Client: The target is the hydrogenase maturation nickel metallochaperone HypA from Candidatus Desantisbacteria: MHEIGIAKGILKKALELATSSKKSKKVIKIKVKAGIGEMIIGDSLQFAFSRLAKGTAAAGAEIELEEFEGVGISIESVELEE

The starting antibody Fv, numbered sequentially along each chain, is: VH: QVQLVQSGAEVKKPGSSVKVSCKASGGTFSNSLISWVRQAPGQGLEWMGWILTSNGKTNYAQKFQGRVIITADESSNTAYMELNSLKSEDTAVYYCAKHQLEPDGFHDYYTVLALDIWGQGTMVTVSS VL: DIVLTQTPLSLPVSLGDQASISCRSSQSLKNSNGNDNLHWYLQKPGQSPKLLIYKVSERASGVPDRFSGSGSGTDFTLKISRVEAEDLGVYFCSQGLRRLRTTFGAGTKLELK

In silico complex, binder last:
Amino acid sequence: MHEIGIAKGILKKALELATSSKKSKKVIKIKVKAGIGEMIIGDSLQFAFSRLAKGTAAAGAEIELEEFEGVGISIESVELEE
Amino acid sequence: QVQLVQSGAEVKKPGSSVKVSCKASGGTFSNSLISWVRQAPGQGLEWMGWILTSNGKTNYAQKFQGRVIITADESSNTAYMELNSLKSEDTAVYYCAKHQLEPDGFHDYYTVLALDIWGQGTMVTVSS
Amino acid sequence: DIVLTQTPLSLPVSLGDQASISCRSSQSLKNSNGNDNLHWYLQKPGQSPKLLIYKVSERASGVPDRFSGSGSGTDFTLKISRVEAEDLGVYFCSQGLRRLRTTFGAGTKLELK
């Protein structure tokens, strides 16, 4: 399950960043850069992420996907609630 | 250095299917972008599609959508191209080729560039 | 898909001549990093295509310096400063920019007069 596996990795990293502060903060938006060759469907990724994120600090967070002419996936930024 | 070795020539009847294999040796297909390109006798190069071996996702040229199936088996370092409902116009040499991947920063990002490693080609003849 | 138009389709030469081959794209080939996604291959009779030049001007490993590429955006040129017998064959330009979908020019046959 391609998007499910990616969503798990994104969730894990986002929660690590959210808990690195003195308080756990709610994750609002996650910017992801992905190569077009990964063939990620943004809506499918968002759906998988939303299901995995239930009950966590990242519940309801938006995935913003930016594509480029290559391969590879990385989290570019995580927006936390102030 | 990776080499791509393809399966042998095939003679097929119209309406049948063909499956050509492409095996990497001297390296691996891990995290590779592999294209299939064909060339009819006396003609130019025609891109058919690619596969990203890490996730099995494919992208096909519109002309072949619905007739071509590209797959990869990472454990055997082999990619496959299957073309269905063959016609005489499908008589061609079929090549597999590997894309260059150029690092894009210090993350696991790679820009996709040219086809730098080509298989030897597989002649497929479709005749009654 | 992006259309590549090569000219000429046939280029008769004498050994030692300079040769020039043009590739024109229907759209800009500049990627998000500012590099043009245009490549050149040589196919000798009975052989697989071989990469000559990638990213407009970068020579592939083992390619002699008499081969050079130039251009930007939509207009690209491959030059051979002094044609040798081993250079005879069909030259193709290619791109794989939009959605990583590859297209090829129709080819230019470099042949003796």

Consultant: All structures and binding effects here are computed by a model rather than measured.

Client: Is the predicted effect of VH H107F on affinity positive, negative, or null?

Consultant: Negative. The model no longer places the antibody confidently. VH His107, in CDR-H3, has no steady hold on the target to lose, so contacts don't explain this. The starting design remains the working design.

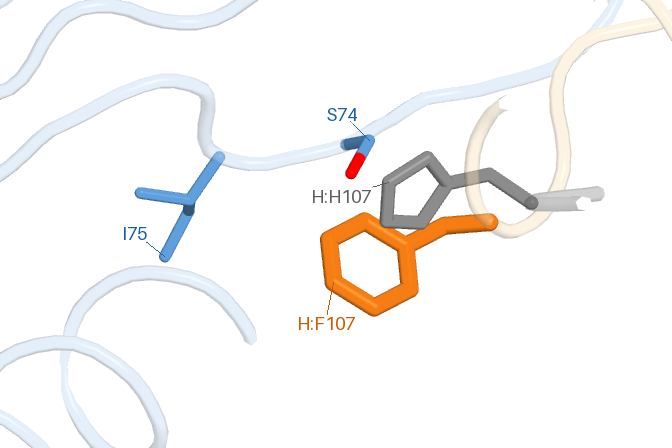
VH H107F near target Ser74 and Ile75, with the old side chain gray, the new one orange and target residues blue. In every panel, a dashed line is a polar contact in that particular model; some don't hold up in repeat predictions, and the text doesn't count them.

Client: Is the antibody predicted to bind worse after VH D104G/V112P with VL L100I?

Consultant: Yes, worse, with no reliable binding arrangement. Beforehand, VH Asp104 grazes target Lys33 and Phe68, VL Leu100 rests against target Ile36 and Glu69, and VH Val112 makes a backbone hydrogen bond with that glutamate. Proline lacks a backbone NH and could disrupt this pairing, but no edit can be singled out.

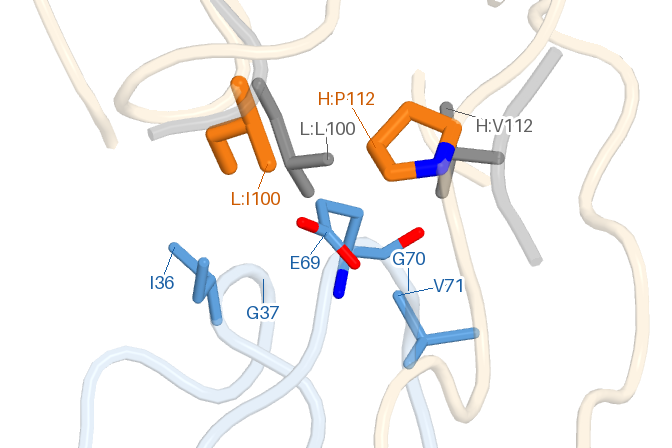
VL L100I and VH V112P, overlaid on the earlier pose, near target Ile36, Gly37 and Glu69 to Val71.

Client: Predicted verdict on VH L101E?

Consultant: Detrimental, and the modelled complex becomes uncertain. VH Leu101 in CDR-H3 lies against target Val71, and a charged glutamate probably suits that hydrophobic contact poorly.

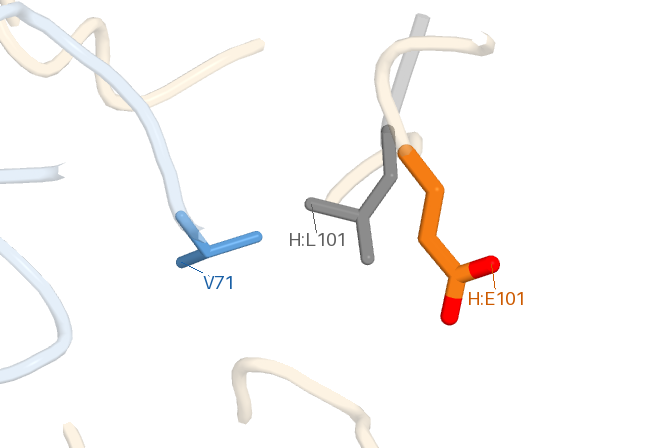
VH L101E, overlaid on the earlier pose, beside target Val71.

Client: What is the expected effect of VH N55H on affinity?

Consultant: Null. In CDR-H2, VH Asn55 touches target His2 and hydrogen-bonds to the backbone of target Glu38. Histidine also bonds to Glu38, and VH Asp104 gains a salt bridge with target Lys33, so the changes may balance. The working design stays.

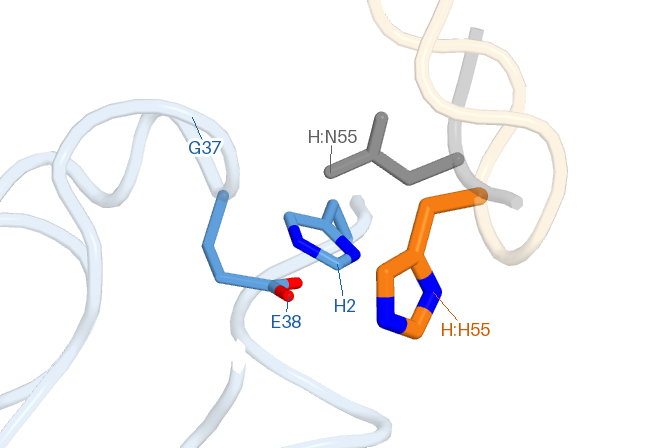
VH N55H near target His2, Gly37 and Glu38.

Client: Does VH V112H make a worse binder in the model?

Consultant: Yes, and confidence in the placement is lost. VH Val112 sits against target Gly70 while pairing backbones with target Glu69. So close an approach may leave no room for a ring.

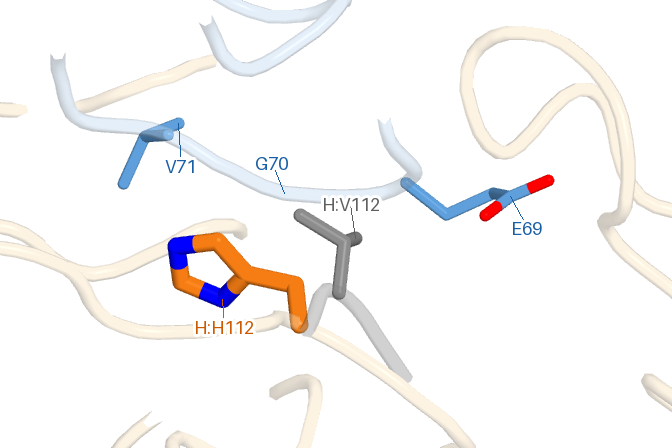
VH V112H beside target Glu69, Gly70 and Val71.

Client: Computed verdict on VH T58A/N59S with VL L97V?

Consultant: Strongly beneficial, and this becomes the working design. VH position 58 skims target Met39 before and after, VH Ser59 newly brushes it, and VL Val97 makes less contact with target Glu69 than leucine does. All three side chains shrink, which might ease crowding, but the contacts neither explain so large a gain nor credit one edit.

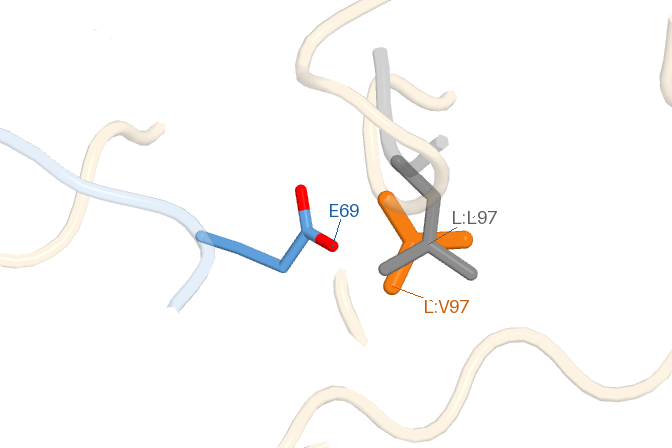
VL L97V beside target Glu69.

Client: Is VH K57H positive, negative, or null for predicted affinity?

Consultant: Strongly negative, leaving no dependable pose. VH Lys57 in CDR-H2 lies against target His2 and Met39, hydrogen-bonds to the Met39 backbone and forms a salt bridge with target Glu3. Histidine, shorter and mostly uncharged, probably cannot do all this.

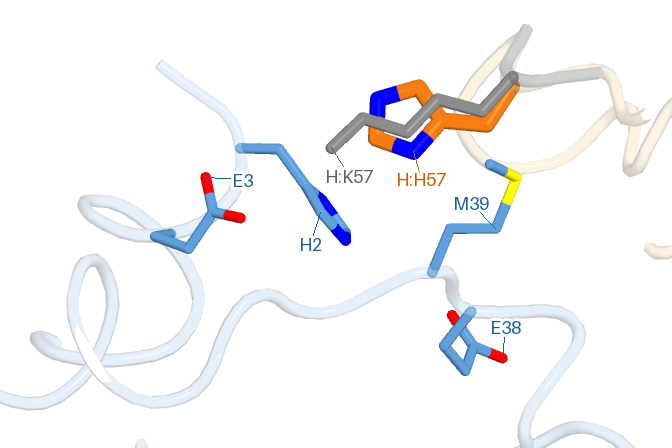
VH K57H among target His2, Glu3, Glu38 and Met39.

Client: Is binding expected to be worse after VH Y109L?

Consultant: No, better, so the working design takes it. VH Tyr109 in CDR-H3 covers target Lys33, Phe68, Gly72 and Ser74. Leucine keeps all these and adds target Ile73, suggesting that a compact hydrophobic side chain fits this patch more closely.

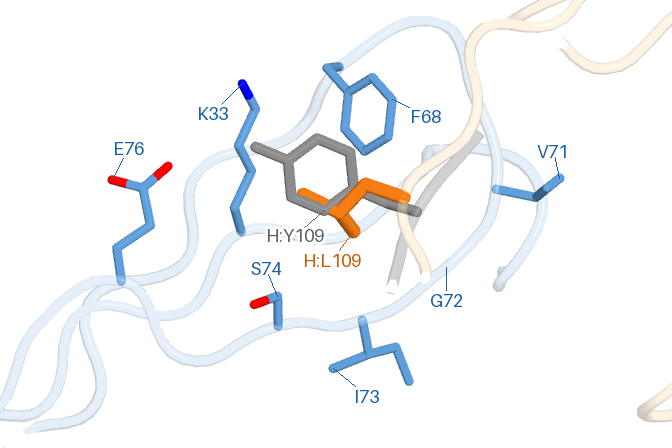
VH Y109L with target Lys33, Phe68, Val71 to Ser74 and Glu76.

Client: And the modelled verdict on VH D108F?

Consultant: Neutral, so it isn't kept. Both aspartate and phenylalanine only skim target Val71, Gly72 and Ile73, apparently too lightly for their chemistry to matter.

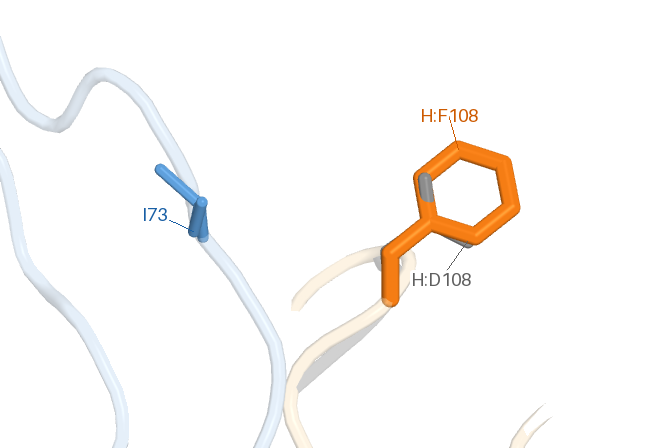
VH D108F near target Ile73.

Client: What effect is VH Y110V predicted to have?

Consultant: Negative. Like tyrosine, valine touches target Val71 and keeps the backbone hydrogen bond with it. However, VH Leu101 loses its packing on Val71, and VH Asn55 its packing on target His2. The ring may help hold the surrounding loops in place.

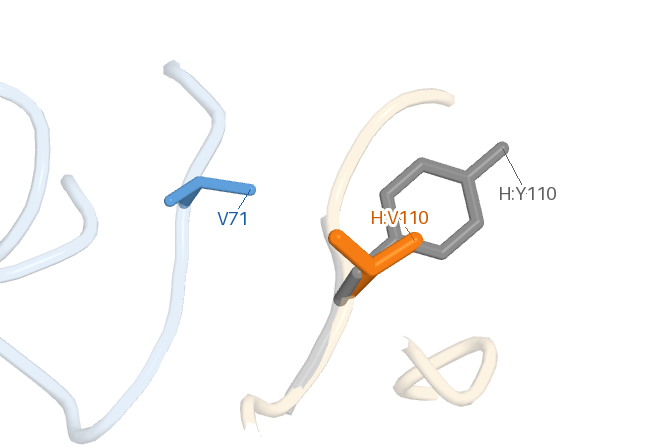
VH Y110V beside target Val71.

Client: Is the computed binding worse with VH V112A?

Consultant: No, about the same, and the working design keeps valine. Alanine gives up the packing on target Gly70 but preserves the backbone bond with target Glu69. Given the histidine result, this position seems to need that bond and a modest side chain.

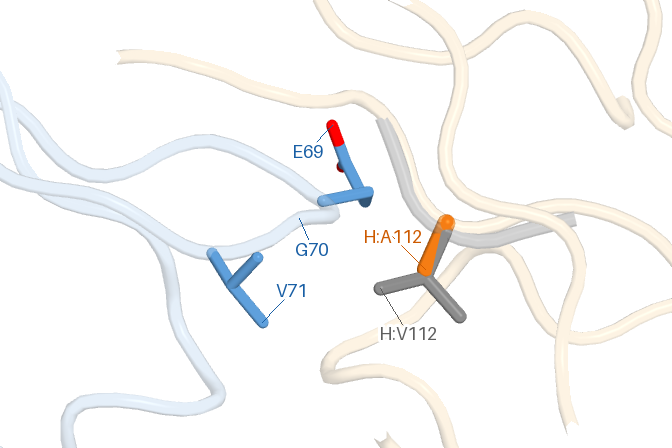
VH V112A beside target Glu69, Gly70 and Val71.

Client: Predicted verdict on VH T111H?

Consultant: Beneficial, and it joins the working design. VH Thr111 in CDR-H3 only brushes target Phe68, Glu69 and Gly70. Histidine settles against Phe68, and contact between the two rings plausibly supplies the gain.

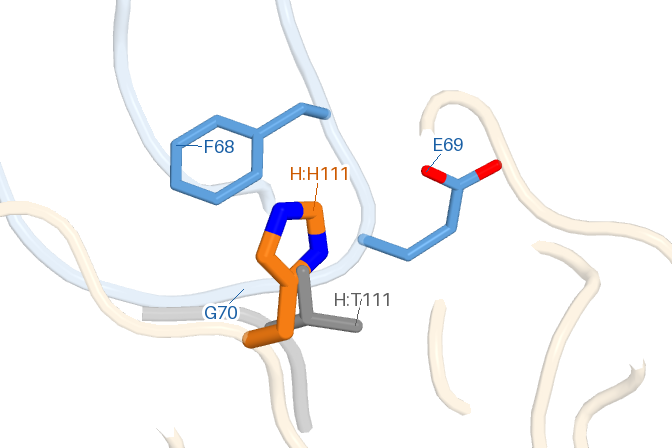
VH T111H beside target Phe68, Glu69 and Gly70.

Client: Which way does VH L52I move predicted affinity?

Consultant: Sharply down. VH Leu52 in CDR-H2 lies against target Glu38 and Val71, and isoleucine trades Glu38 for target Gly37. VH Asn55 loses its bond to the Glu38 backbone, and VH Leu101 its packing on Val71. Branching next to the backbone may displace these neighbours.

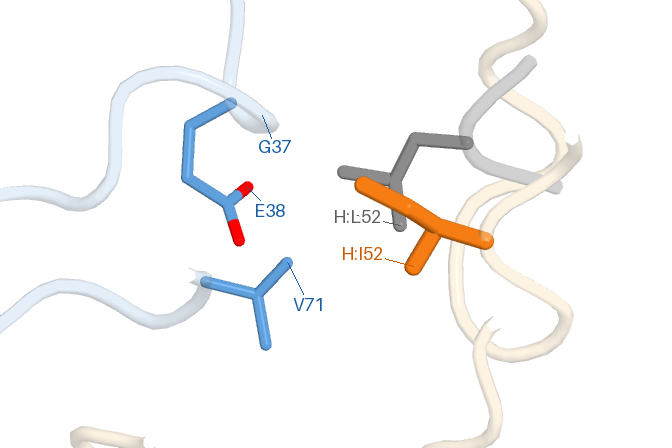
VH L52I among target Gly37, Glu38 and Val71.

Client: Is the antibody expected to bind worse with VH L52N?

Consultant: No, about the same, so leucine stays. Asparagine replaces the packing with a hydrogen bond to the backbone of target Gly37. Like leucine, it branches farther out than isoleucine, so shape may count for more here than hydrophobicity.

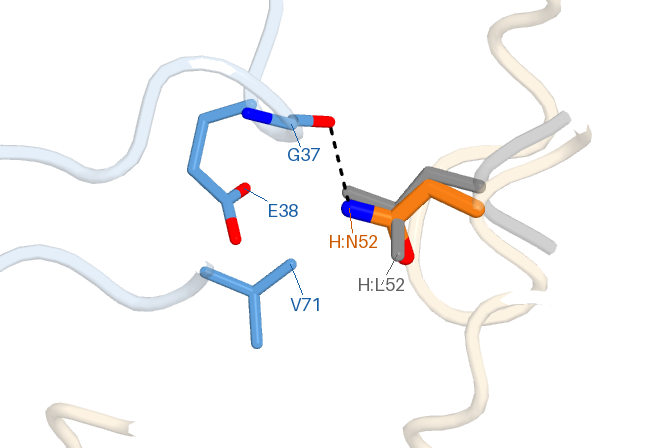
VH L52N among target Gly37, Glu38 and Val71.

Client: Computed verdict on VH S59V/L109Y with VL S32T?

Consultant: Strongly detrimental. VH Val59 now presses on target Met39. VH Tyr109 hydrogen-bonds to target Lys33 but lets go of target Ile73. VL Thr32 touches target Glu69 without serine's hydrogen bonds to it. The backbone bond from VH Val112 to Glu69 and the salt bridge from VH Asp104 to Lys33 also vanish. Tyrosine has already fared worse than leucine, and the lost bonds probably cost too, but the shares are unknown.

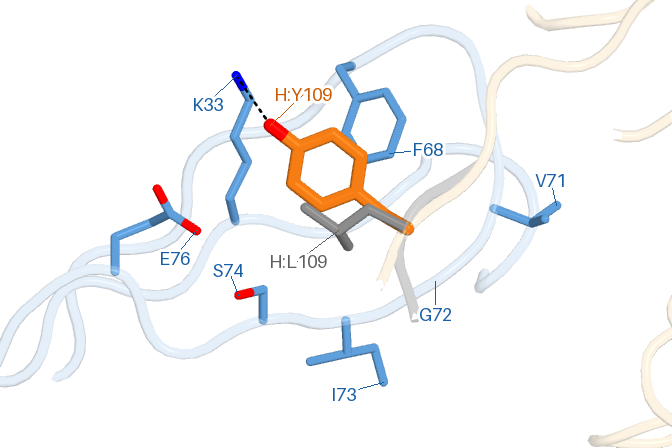
VH L109Y with target Lys33, Phe68, Val71 to Ser74 and Glu76.

Client: What is the modelled effect of VH N55H/A58I with VL V97H?

Consultant: Negative. VH Asn55 hydrogen-bonds to target His2 and the Glu38 backbone, whereas histidine here only grazes Glu38. VH Ile58 and VL His97 just skim target Met39 and Glu69 respectively, as their predecessors do. The lost bonds may matter, but VH N55H alone is neutral in the starting design, so the other, bulkier replacements could contribute.

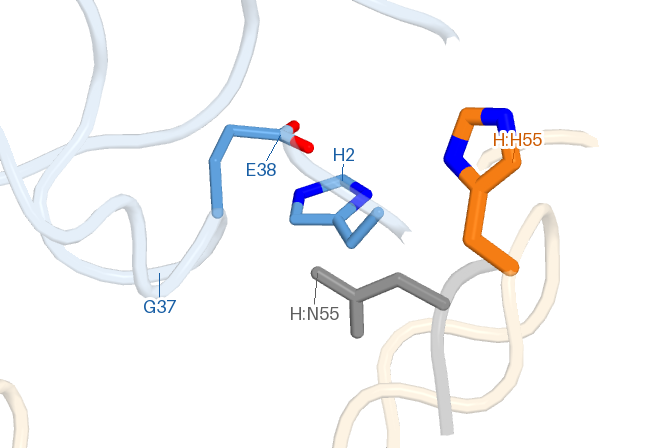
VH N55H near target His2, Gly37 and Glu38.

Client: Is predicted binding worse after VH N31K/L52N with VL A60H?

Consultant: No, about the same, and none is kept. VH Asn52 again swaps packing for a bond to the target Gly37 backbone. VH position 31 and VL position 60 have no lasting target contact before or after.

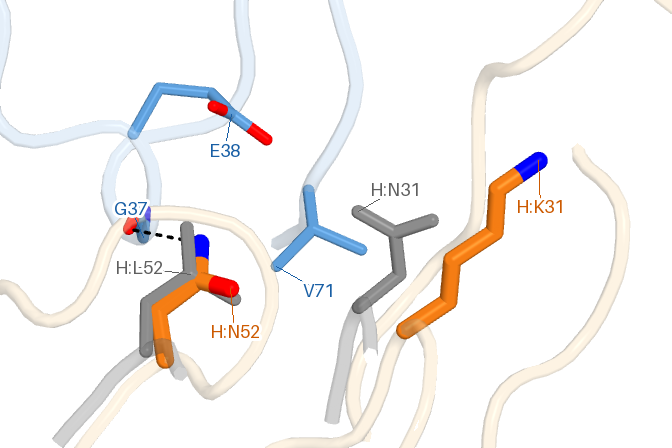
VH L52N and N31K, shown with target Gly37, Glu38 and Val71.

Client: Which design is best overall?

Consultant: The one carrying VH T58A/N59S/Y109L/T111H and VL L97V, predicted to bind far better than the start, with a confidently modelled interface. Its sequence is: VH: QVQLVQSGAEVKKPGSSVKVSCKASGGTFSNSLISWVRQAPGQGLEWMGWILTSNGKASYAQKFQGRVIITADESSNTAYMELNSLKSEDTAVYYCAKHQLEPDGFHDLYHVLALDIWGQGTMVTVSS VL: DIVLTQTPLSLPVSLGDQASISCRSSQSLKNSNGNDNLHWYLQKPGQSPKLLIYKVSERASGVPDRFSGSGSGTDFTLKISRVEAEDLGVYFCSQGVRRLRTTFGAGTKLELK

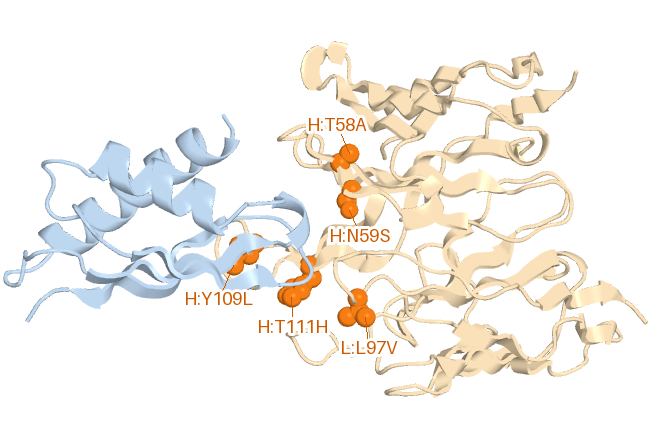
The final complex, with the target pale blue, the antibody pale orange and side chains that differ from the start as orange spheres.

Client: What does this target want from a binder?

Consultant: The predictions favor backbone pairing of VH Tyr110 and Val112 with target Val71 and Glu69. Around it, they favor a ring at VH 110, a small residue at VH 112, leucine at VH 109 against target Phe68 and Ile73, histidine at VH 111 against Phe68, and hydrophobic VH Leu101 on Val71.

Around target His2 and Gly37 to Met39, the favored design has VH Trp50, hydrogen-bonding Asn55, long, positive Lys57, and Leu52, where asparagine also serves. VL Asn31, Ser32 and Leu100 surround target Glu69, while VL Arg99 and VH Asp104 pair with the opposite charges of target Glu67 and Lys33. Smaller residues at VH 58, VH 59 and VL 97 are favored as a set.

The predictions argue against isoleucine at VH 52, histidine at VH 57 or 112, glutamate at VH 101, phenylalanine at VH 107 and valine at VH 110.